# Side-chain swaps in a nanobody against the HrpB C-terminal domain

The target, the C-terminal domain-containing protein of an actinomycete ATP-dependent RNA helicase HrpB, poses a problem of mixed chemistry. Its site spans a helical stretch and neighbouring loops, where leucine, valine and proline lie among acidic and basic side chains. A binder has to cover the nonpolar patches while satisfying the polar groups between them.

Target sequence: MQSVLGWDKSSQVDRLAPRSFQPPKGRPAEINYADPTVPTISVRVQHLFGVAKHPCVLDGRVPLRIQLLSPADRPIQVTADLPGFWSGSWADVRKDMAGRYPKHDWPVNPNA

Starting nanobody: QVQLVESGGGSVQAGGSLRLSCAASGYTLSNHLVAWFRQAPGKGDERVAVILIAASITNYADSVKGRFTISQDNAKNTVYLQMNSLKPEDTALYYCASIKLYPGGRKPVNWGQGTQVTVSS

This is the structural model for those sequences.
């Protein structure tokens, strides 16, 4: 029988400093801890539709810095405030993405 | 040989205070998270306090908030847990752990052996 205490300790650590973030759509995004005060992920923006709370590590104390990507994995914008991005810059980013990637869906309100 | 060693445990009456130490040897605490866990008989591990060494960012379990303080002394390569207003339910084996953070993720944890804290009524 495996040590139940060892497994519980390991899962506590994984919740505190996870290796990856799972967006609602797409593959898990690896968290880059090169600067542990600014852990970073890169995610296609359409894979984050529906995310209303900004993802964090360290029990909610450290927000992930998100490099938002186009469907072709080109950088769009960096944010540590995803709700602020949806309510602010998204309107302009949506128009640009719709022009460049017309076959994708670009909702006016991605959290609806 | 890398080691993480706890000290400062013991017996104390309810309402008392203890200071636990978590000293690293064979490596320097730098881009690490350091966490204190406790294990009471018949219960799973509870994470009671954590500090991100690089930025001195801390967090606490609700059960200890306002009573316990985690801190660091970089010159001594040591993390402390100051425990005030101790209650019998704080009785547990207290462990520390250090977690090195890397550009591509994180590495496995260095664990201490633990130090016993017993709080009597």
């Amino acid at each position: 029988m495996q040590s139940v205490l060892g497994w519980d300790k390991s899962s506590q650590v994984d919740r505190l400093a996870p290796r990856s973030f799972q967006p609602p759509k797409g593959r898990p995004a690896e968290i880059n801890y090169a600067d542990p005060t600014v852990p970073t992920i890169s995610v296609r923006v359409q894979h984050l539709f529906g995310v209303a709370k900004h993802p964090c590590v360290l029990d909610g104390r450290v927000p992930l810095r998100i490099q938002l990507l186009s469907p072709a994995d080109r950088p769009i914008q960096v944010t540590a405030d995803l709700p602020g991005f949806w309510s602010g810059s998204w309107a302009d980013v949506r128009k640009d993405m719709a022009g460049r990637y017309p076959k994708h869906d670009w909702p006016v309100n991605p959290n609806a | 040989q890398v080691q993480l060693v706890e000290s400062g445990g013991g017996s104390v009456q309810a309402g008392g205070s203890l200071r636990l130490s978590c000293a690293a040897s064979g490596y320097t605490l730098s881009n690490h998270l350091v966490a204190w866990f406790r294990q009471a008989p018949g219960k799973g591990d509870e994470r009671v306090a954590v500090i991100l060494i690089a930025a001195s960012i801390t967090n606490y379990a609700d059960s200890v908030k306002g009573r316990f303080t985690i801190s660091q002394d970089n010159a001594k390569n040591t993390v402390y847990l100051q425990m005030n207003s101790l209650k019998p339910e704080d009785t547990a084996l207290y462990y520390c752990a250090s977690i090195k953070l890397y550009p591509g993720g994180r590495k496995p944890v260095n664990w201490g052996q633990g130090t016993q804290v017993t709080v009597s009524s």

All structures and changes in binding described here come from computation, and none is confirmed by measurement. Numbering is sequential along each chain and follows no antibody scheme. Every swap is made in the binder, on the best design so far.

## I99F and L101M

In the binder's CDR3, Ile99 packs against target Val13, and Leu101 against target Tyr33 and Pro36. With I99F and L101M, this binder is predicted to grip the target worse. The new side chains keep the same partners, but binder Leu33 loses target Leu16 and Leu58, and binder Asn31 loses target Pro36. The bulkier ring or the longer chain may displace CDR1.

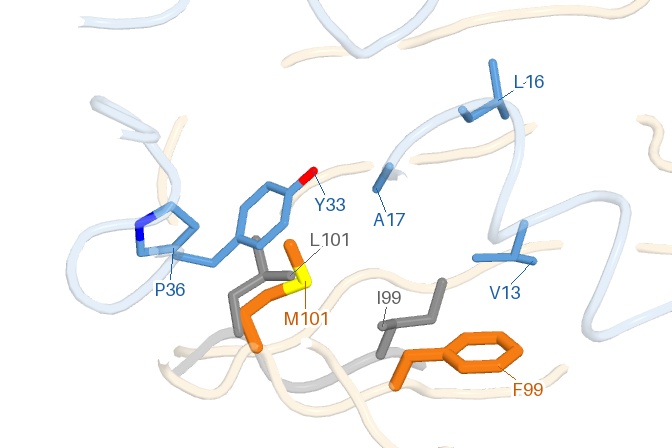
I99F and L101M near target Val13, Tyr33 and Pro36, with old side chains in gray, new ones in orange and target residues in blue. In every panel, a dashed line is a polar contact in that particular model; the text follows the consensus of the predictions, so the two can differ.

## I57S and P103N

Ile57 in CDR2 rests on target Leu58 and Arg61, while Pro103 in CDR3 meets target Ala34. By the model's reckoning, the I57S/P103N mutant is a weaker binder than the best design so far. Asn103 adds a hydrogen bond to target Asn32, but Ser57 holds no steady contact, and binder Arg47 loses its hydrogen bonding to target Gln12. These losses probably outweigh the gain.

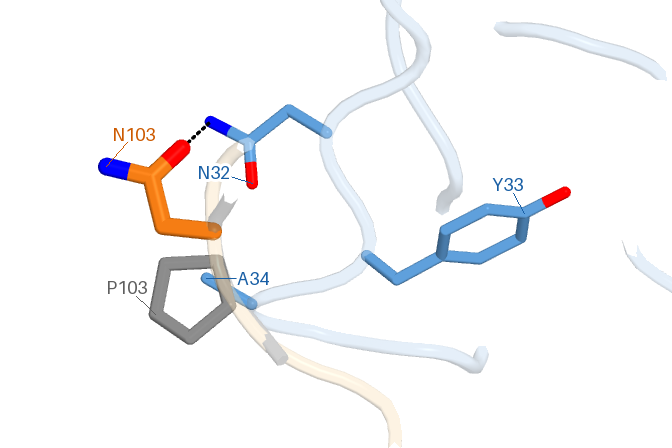
P103N beside target Asn32, Tyr33 and Ala34.

## N59D and L101I

Binder Asn59 in CDR2 hydrogen-bonds to target Asp59 and touches target Arg61; Leu101 lies on target Tyr33 and Pro36. The model says N59D with L101I greatly weakens the interface. No reliable binding arrangement emerges, so new contacts cannot be assigned. Placing a carboxylate against the target's aspartate is a plausible cause, although the branched Ile101 may also fit poorly.

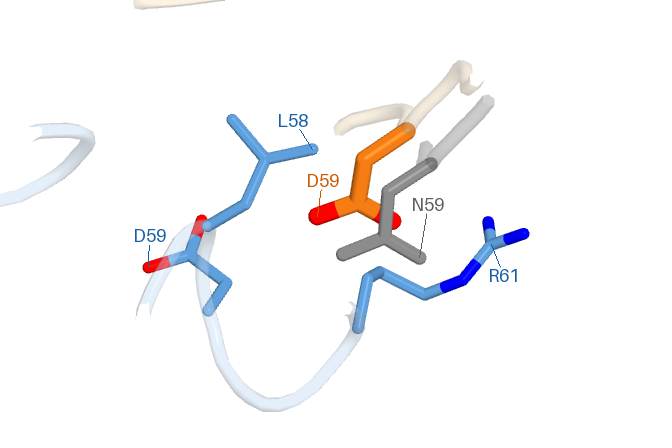
N59D near target Leu58, Asp59 and Arg61.

## G104N

Gly104 in CDR3 only grazes target Glu30. For G104N, the prediction is that binding holds about level. Asn104 brushes target Glu30 and Ile31, and binder Asp45 loses a backbone hydrogen bond with target Asp8. The position seems to have room for an amide but little use for it, and the swap is not kept here.

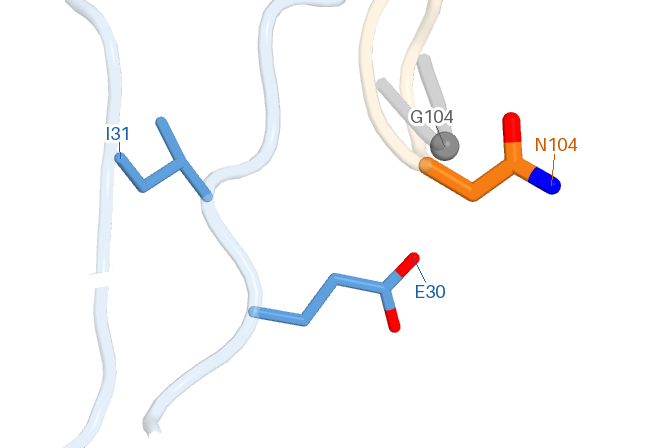
G104N beside target Glu30 and Ile31.

## L52R and R106G

Leu52 in CDR2 covers target Pro36 and Thr37. Arg106 in CDR3 forms a salt bridge with target Asp14, hydrogen-bonds to the backbone of target Ala17 and lies against the like-charged target Arg19. With L52R and R106G, the binder is expected to grip far worse. The model cannot place it with confidence. Either putting charge on a largely nonpolar patch or removing the salt bridge could be responsible.

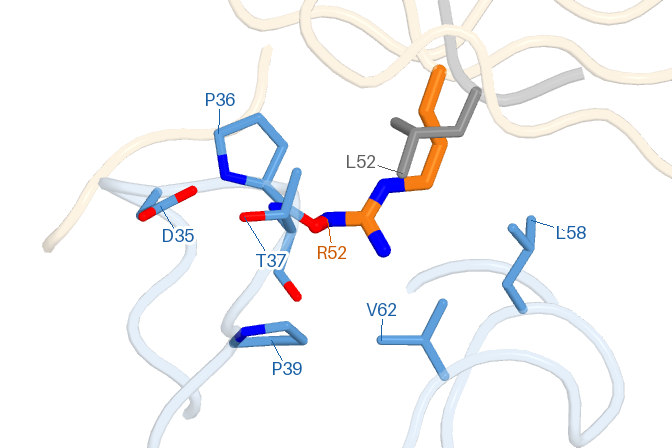
L52R among target Asp35, Pro36, Thr37, Leu58 and Val62.

## T58S and L101V

Thr58 in CDR2 makes a backbone hydrogen bond with target Arg61, and Leu101 contacts target Tyr33 and Pro36. The T58S/L101V mutant is computed to be a much weaker binder than the best design so far. Its position on the target is uncertain, leaving no contacts to explain the drop. Valine, like isoleucine, branches next to the backbone and might constrain CDR3, but Ser58 cannot be ruled out.

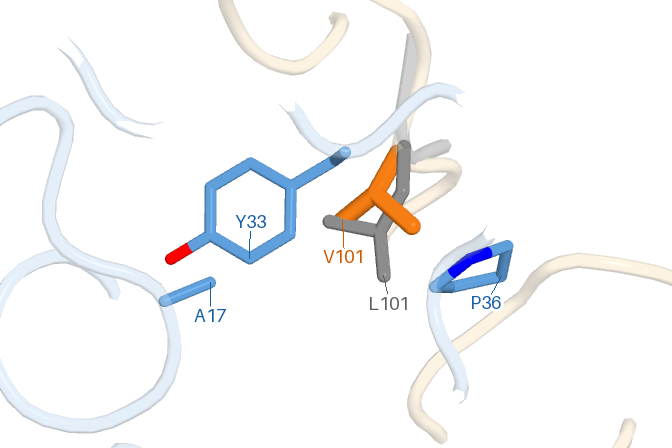
L101V near target Ala17, Tyr33 and Pro36.

## L101G

This swap removes the CDR3 side chain that packs on target Tyr33 and Pro36. The model says L101G strengthens the interface, and the mutant becomes the best design so far. Gly101 only skims target Tyr33 and Ala34, and binder Asn31 loses its packing on target Pro36, so the contacts do not explain the gain. Glycine may relieve crowding or allow a backbone shape that methionine, isoleucine, valine and leucine resist.

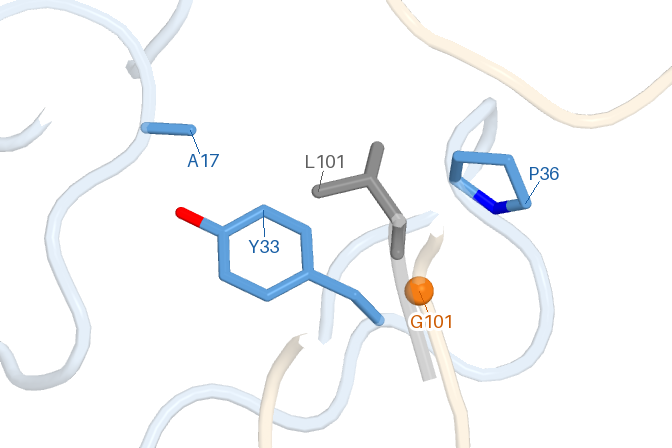
L101G near target Ala17, Tyr33 and Pro36.

## T58Y and R106N

Binder Thr58 bonds through the backbone with target Arg61, while binder Arg106 engages target Asp14, Ala17 and Arg19. For T58Y with R106N, predicted binding worsens. Tyr58 makes only glancing contact with target Arg61, as does Asn106 with target Arg19. Asparagine is short and neutral, so the missing salt bridge is a likely cost, alongside the lost CDR2 hydrogen bond.

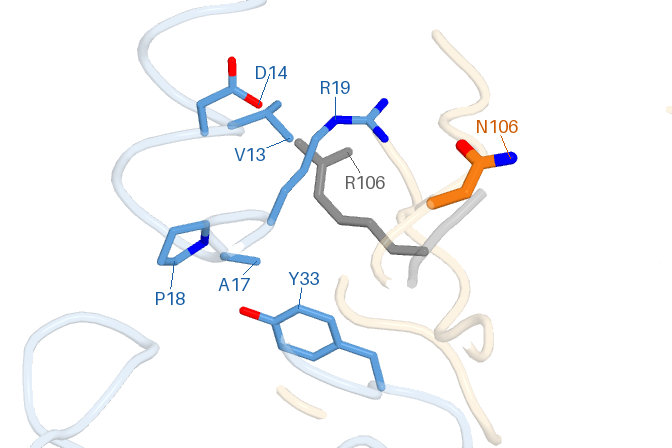
R106N near target Asp14, Ala17 and Arg19.

## H32N

His32 in CDR1 has no lasting contact with the target. With H32N, this binder is predicted to grip worse. The new asparagine also stays clear, yet binder Tyr102 loses its backbone hydrogen bond with target Tyr33, and binder Arg47 its bond to the backbone of target Gln12. Binder Asn59 gains one to target Arg61. The histidine may act indirectly, by supporting the neighbouring loops.

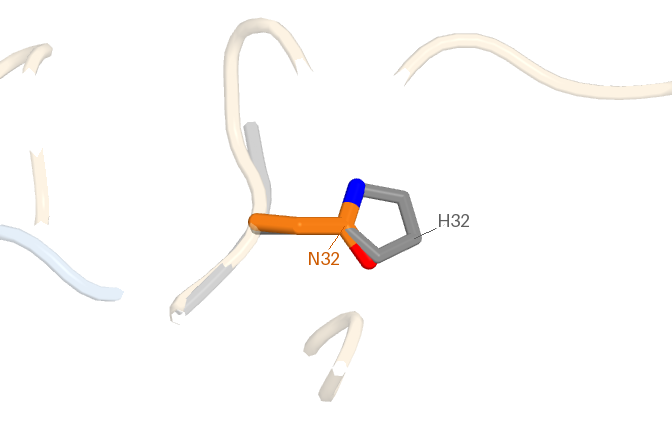
H32N, with no target residue close enough to be drawn.

## G101S and G105S

In CDR3, Gly101 lightly touches target Tyr33 and Ala34, and Gly105 skims target Ile31, Asn32 and Tyr33. By the model's reckoning, the G101S/G105S mutant binds far more weakly than the best design so far. It finds no convincing docked position. Even serine restricts the backbone angles open to glycine, which could matter at either site.

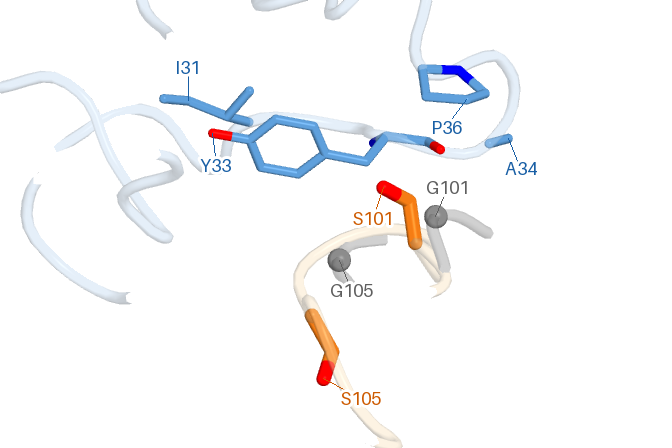
G101S and G105S near target Ile31, Tyr33, Ala34 and Pro36.

## G105S and V109I

Gly105 lies lightly along target Ile31 to Tyr33, and Val109, late in CDR3, packs on target Val13. The model says G105S with V109I severely weakens the interface. Again the complex is too uncertain for contacts to be read. The recurrence of G105S suggests that this part of the loop needs glycine, though the swap is never tested alone.

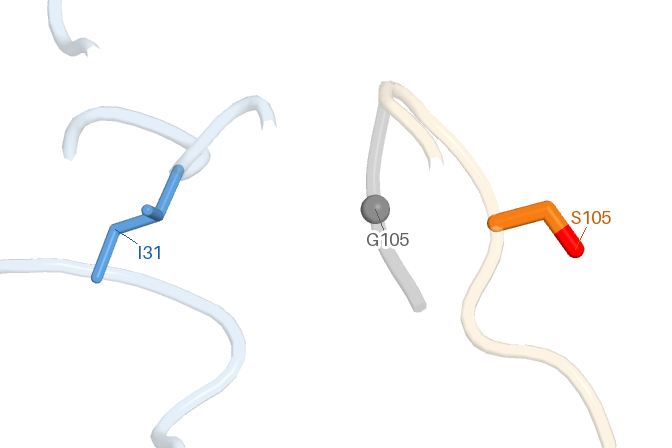
G105S near target Ile31, with the mutant laid onto the earlier design's pose.

## N31D and R106Y

Asn31 in CDR1 just reaches target Pro36, and binder Arg106 pairs with target Asp14 and the backbone of target Ala17. For N31D with R106Y, computed binding worsens sharply. Asp31 remains marginal, while Tyr106 packs on target Ala17 and Tyr33 without the salt bridge. Binder Gly104 gains a backbone bond with target Ile31, but binder Arg47 loses its hydrogen bonding to target Gln12. Aromatic packing appears a poor substitute for the charge pair, though Asp31 may contribute.

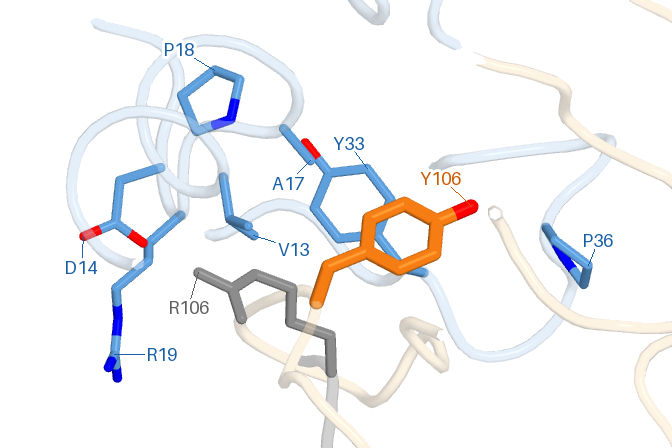
R106Y near target Asp14, Ala17, Arg19 and Tyr33.

## G104N and K107R

In CDR3, Gly104 grazes target Glu30, Ile31 and Asn32, while Lys107 has no stable partner. With G104N and K107R, the binder is predicted to grip better, and both swaps are carried forward. Arg107 forms a salt bridge with target Asp14, hydrogen-bonds to the backbone of target Ala17 and packs on target Arg19 and Tyr33. It sits near the positive charge of target Arg19, which binder Arg106 no longer does. Asn104 stays peripheral and made little difference alone in the starting design, so the arginine probably supplies the gain; its guanidinium can bridge more acceptors than lysine's amine.

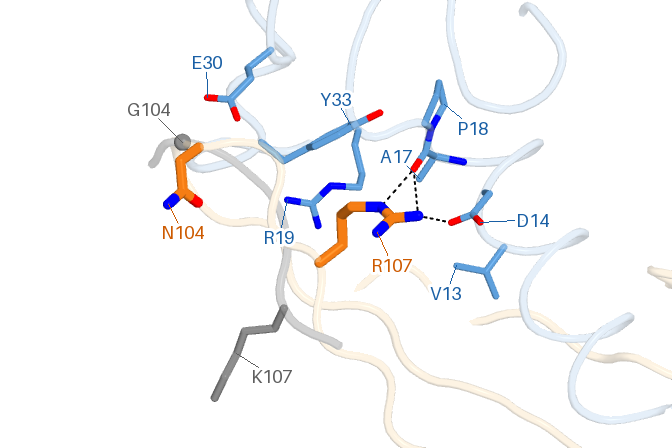
K107R and G104N near target Asp14, Ala17, Arg19, Glu30 and Tyr33.

## L33I and Y102G

Leu33 in CDR1 packs on target Leu16 and Leu58, and Tyr102 in CDR3 bonds backbone to backbone with target Tyr33. The L33I/Y102G mutant is modelled as a stronger binder than the best design so far and replaces it. Ile33 retains only target Leu58, but Gly102 extends the backbone pairing to target Ala34. Binder Asn31 now bonds to that alanine's backbone and packs on target Pro36. Removing the ring may let the loops settle closer, although the swaps' effects cannot be separated.

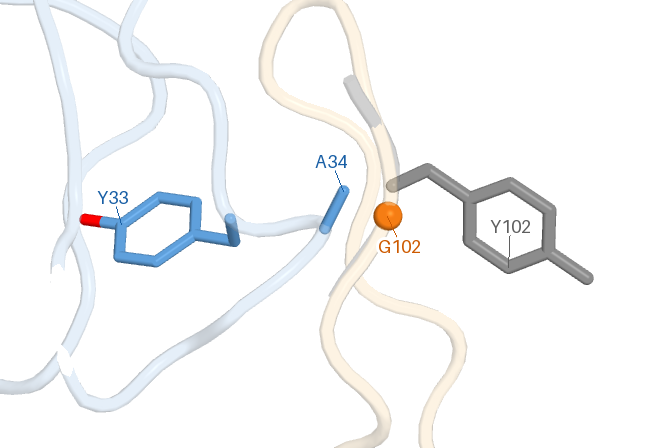
Y102G beside target Tyr33 and Ala34.

## I33T and N104T

Binder Ile33 rests on target Leu58, and binder Asn104 brushes target Glu30 to Asn32. The model says I33T with N104T weakens the interface. Thr104 packs on target Glu30 and hydrogen-bonds to target Asn32, and Thr33 still meets target Leu58. However, binder Asn31 releases target Ala34 and Pro36, and binder Leu52 leaves target Leu58. A smaller, polar residue at position 33 may support this nonpolar cluster less well.

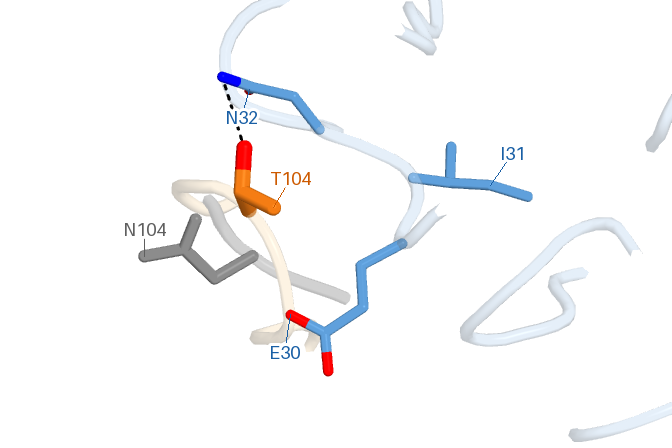
N104T beside target Glu30, Ile31 and Asn32.

## P103H and G105P

In CDR3, Pro103 skims target Asn32 to Ala34, and Gly105 pairs its backbone with that of target Ile31. For P103H with G105P, predicted binding worsens. His103 hydrogen-bonds to target Asn32, while Pro105 trades target Ile31 for a backbone hydrogen bond with target Arg19. Proline has no amide hydrogen and little flexibility, so it may spoil the pairing that glycine allows.

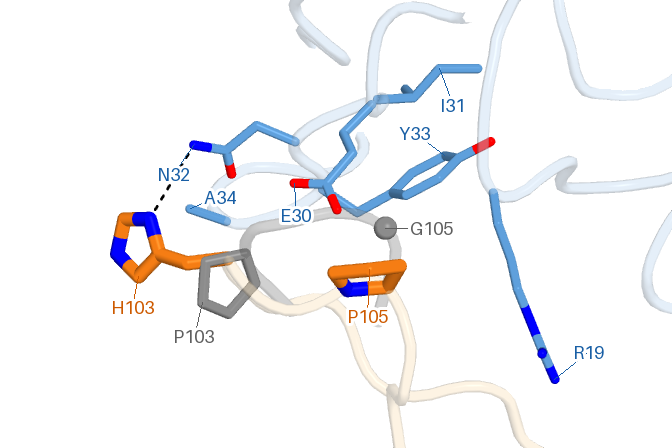
G105P and P103H near target Arg19, Ile31, Asn32 and Ala34.

## I57N and G102V

Binder Ile57 now packs on target Arg61 and Val62, and binder Gly102 pairs with the backbone of target Tyr33 and Ala34. With I57N and G102V, the binder is expected to grip worse. Val102 preserves that pairing, but Asn57 hardly reaches its partners. Binder Arg107 loses target Asp14 and Ala17, with binder Arg106 taking up the salt bridge, and binder Asn31 loses its bond to target Ala34. Reduced CDR2 packing and a shifted CDR3 are both plausible costs.

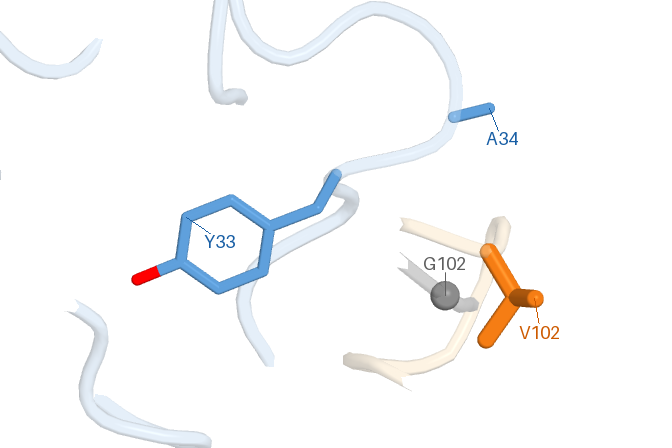
G102V beside target Tyr33 and Ala34.

## A54P and P103L

Ala54 in CDR2 grazes target Thr37, and Pro103 in CDR3 lightly meets target Asn32 to Ala34. By the model's reckoning, the A54P/P103L mutant is a weaker binder than the best design so far. Leu103 packs on target Ala34, but binder Asn31 loses its hydrogen bond there, and neither Pro54 nor binder Ala55 holds target Thr37. Adding a proline to one loop and removing one from another may disturb the shape of either.

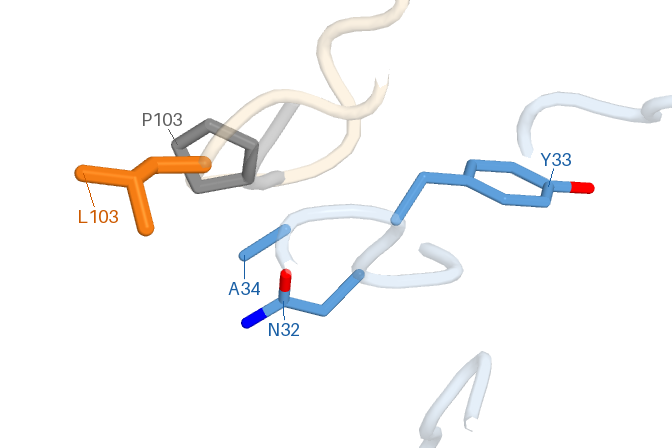
P103L beside target Asn32, Tyr33 and Ala34.

## N31L and R107V

Binder Asn31 bonds to the backbone of target Ala34 and packs on target Pro36, while binder Arg107 engages target Asp14, Ala17 and Arg19. The model says N31L with R107V weakens the interface. Leu31 only brushes target Pro36, Val107 packs on target Tyr33, and binder Gly102 loses its bond with target Ala34. Neither new side chain can form hydrogen bonds or a salt bridge, which probably accounts for the decline.

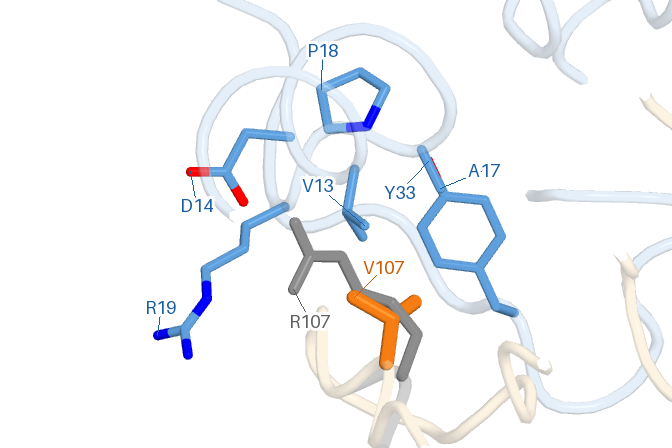
R107V near target Asp14, Ala17, Arg19 and Tyr33.

## What the target wants from a binder

The best design overall carries L33I, L101G, Y102G, G104N and K107R. It is predicted to bind far better than the starting nanobody, and its interface is modelled with confidence.

Final sequence: QVQLVESGGGSVQAGGSLRLSCAASGYTLSNHIVAWFRQAPGKGDERVAVILIAASITNYADSVKGRFTISQDNAKNTVYLQMNSLKPEDTALYYCASIKGGPNGRRPVNWGQGTQVTVSS

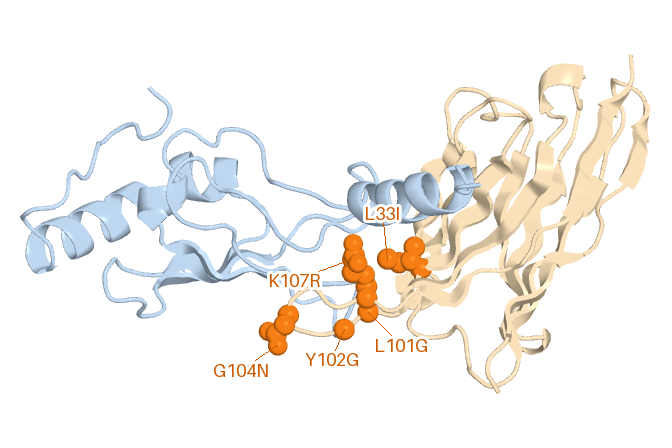
The final complex, with the target in pale blue, the binder in pale orange and side chains that differ from the start as orange spheres.

The predictions favor a CDR3 that meets the target's Ile31 to Ala34 loop through its backbone, with glycine at binder positions 101, 102 and 105 and proline retained at 103. They also favor arginine within reach of target Asp14 and the Ala17 backbone, supplied finally by position 107, despite the nearby target Arg19.

Elsewhere, the favored binder has nonpolar side chains at 33, 52 and 57 around target Pro36, Leu58 and Val62, and at 99 and 109 on target Val13. Neutral amides at 31 and 59 serve the target's Ala34 backbone and Asp59, and Thr58 bonds to target Arg61. The framework, never varied here, also contributes: Arg47 links target Gln12 and Asp59, while Phe37, Tyr95 and Trp111 cover the helix.

The predictions disfavor side chains at the CDR3 glycines, small polar residues at 33 or 57, an acid facing target Asp59, loss of the arginine at target Asp14, and asparagine in place of the non-contacting binder His32. Most of these preferences rest on paired swaps and remain tentative; only L101G, G104N and H32N are tested alone.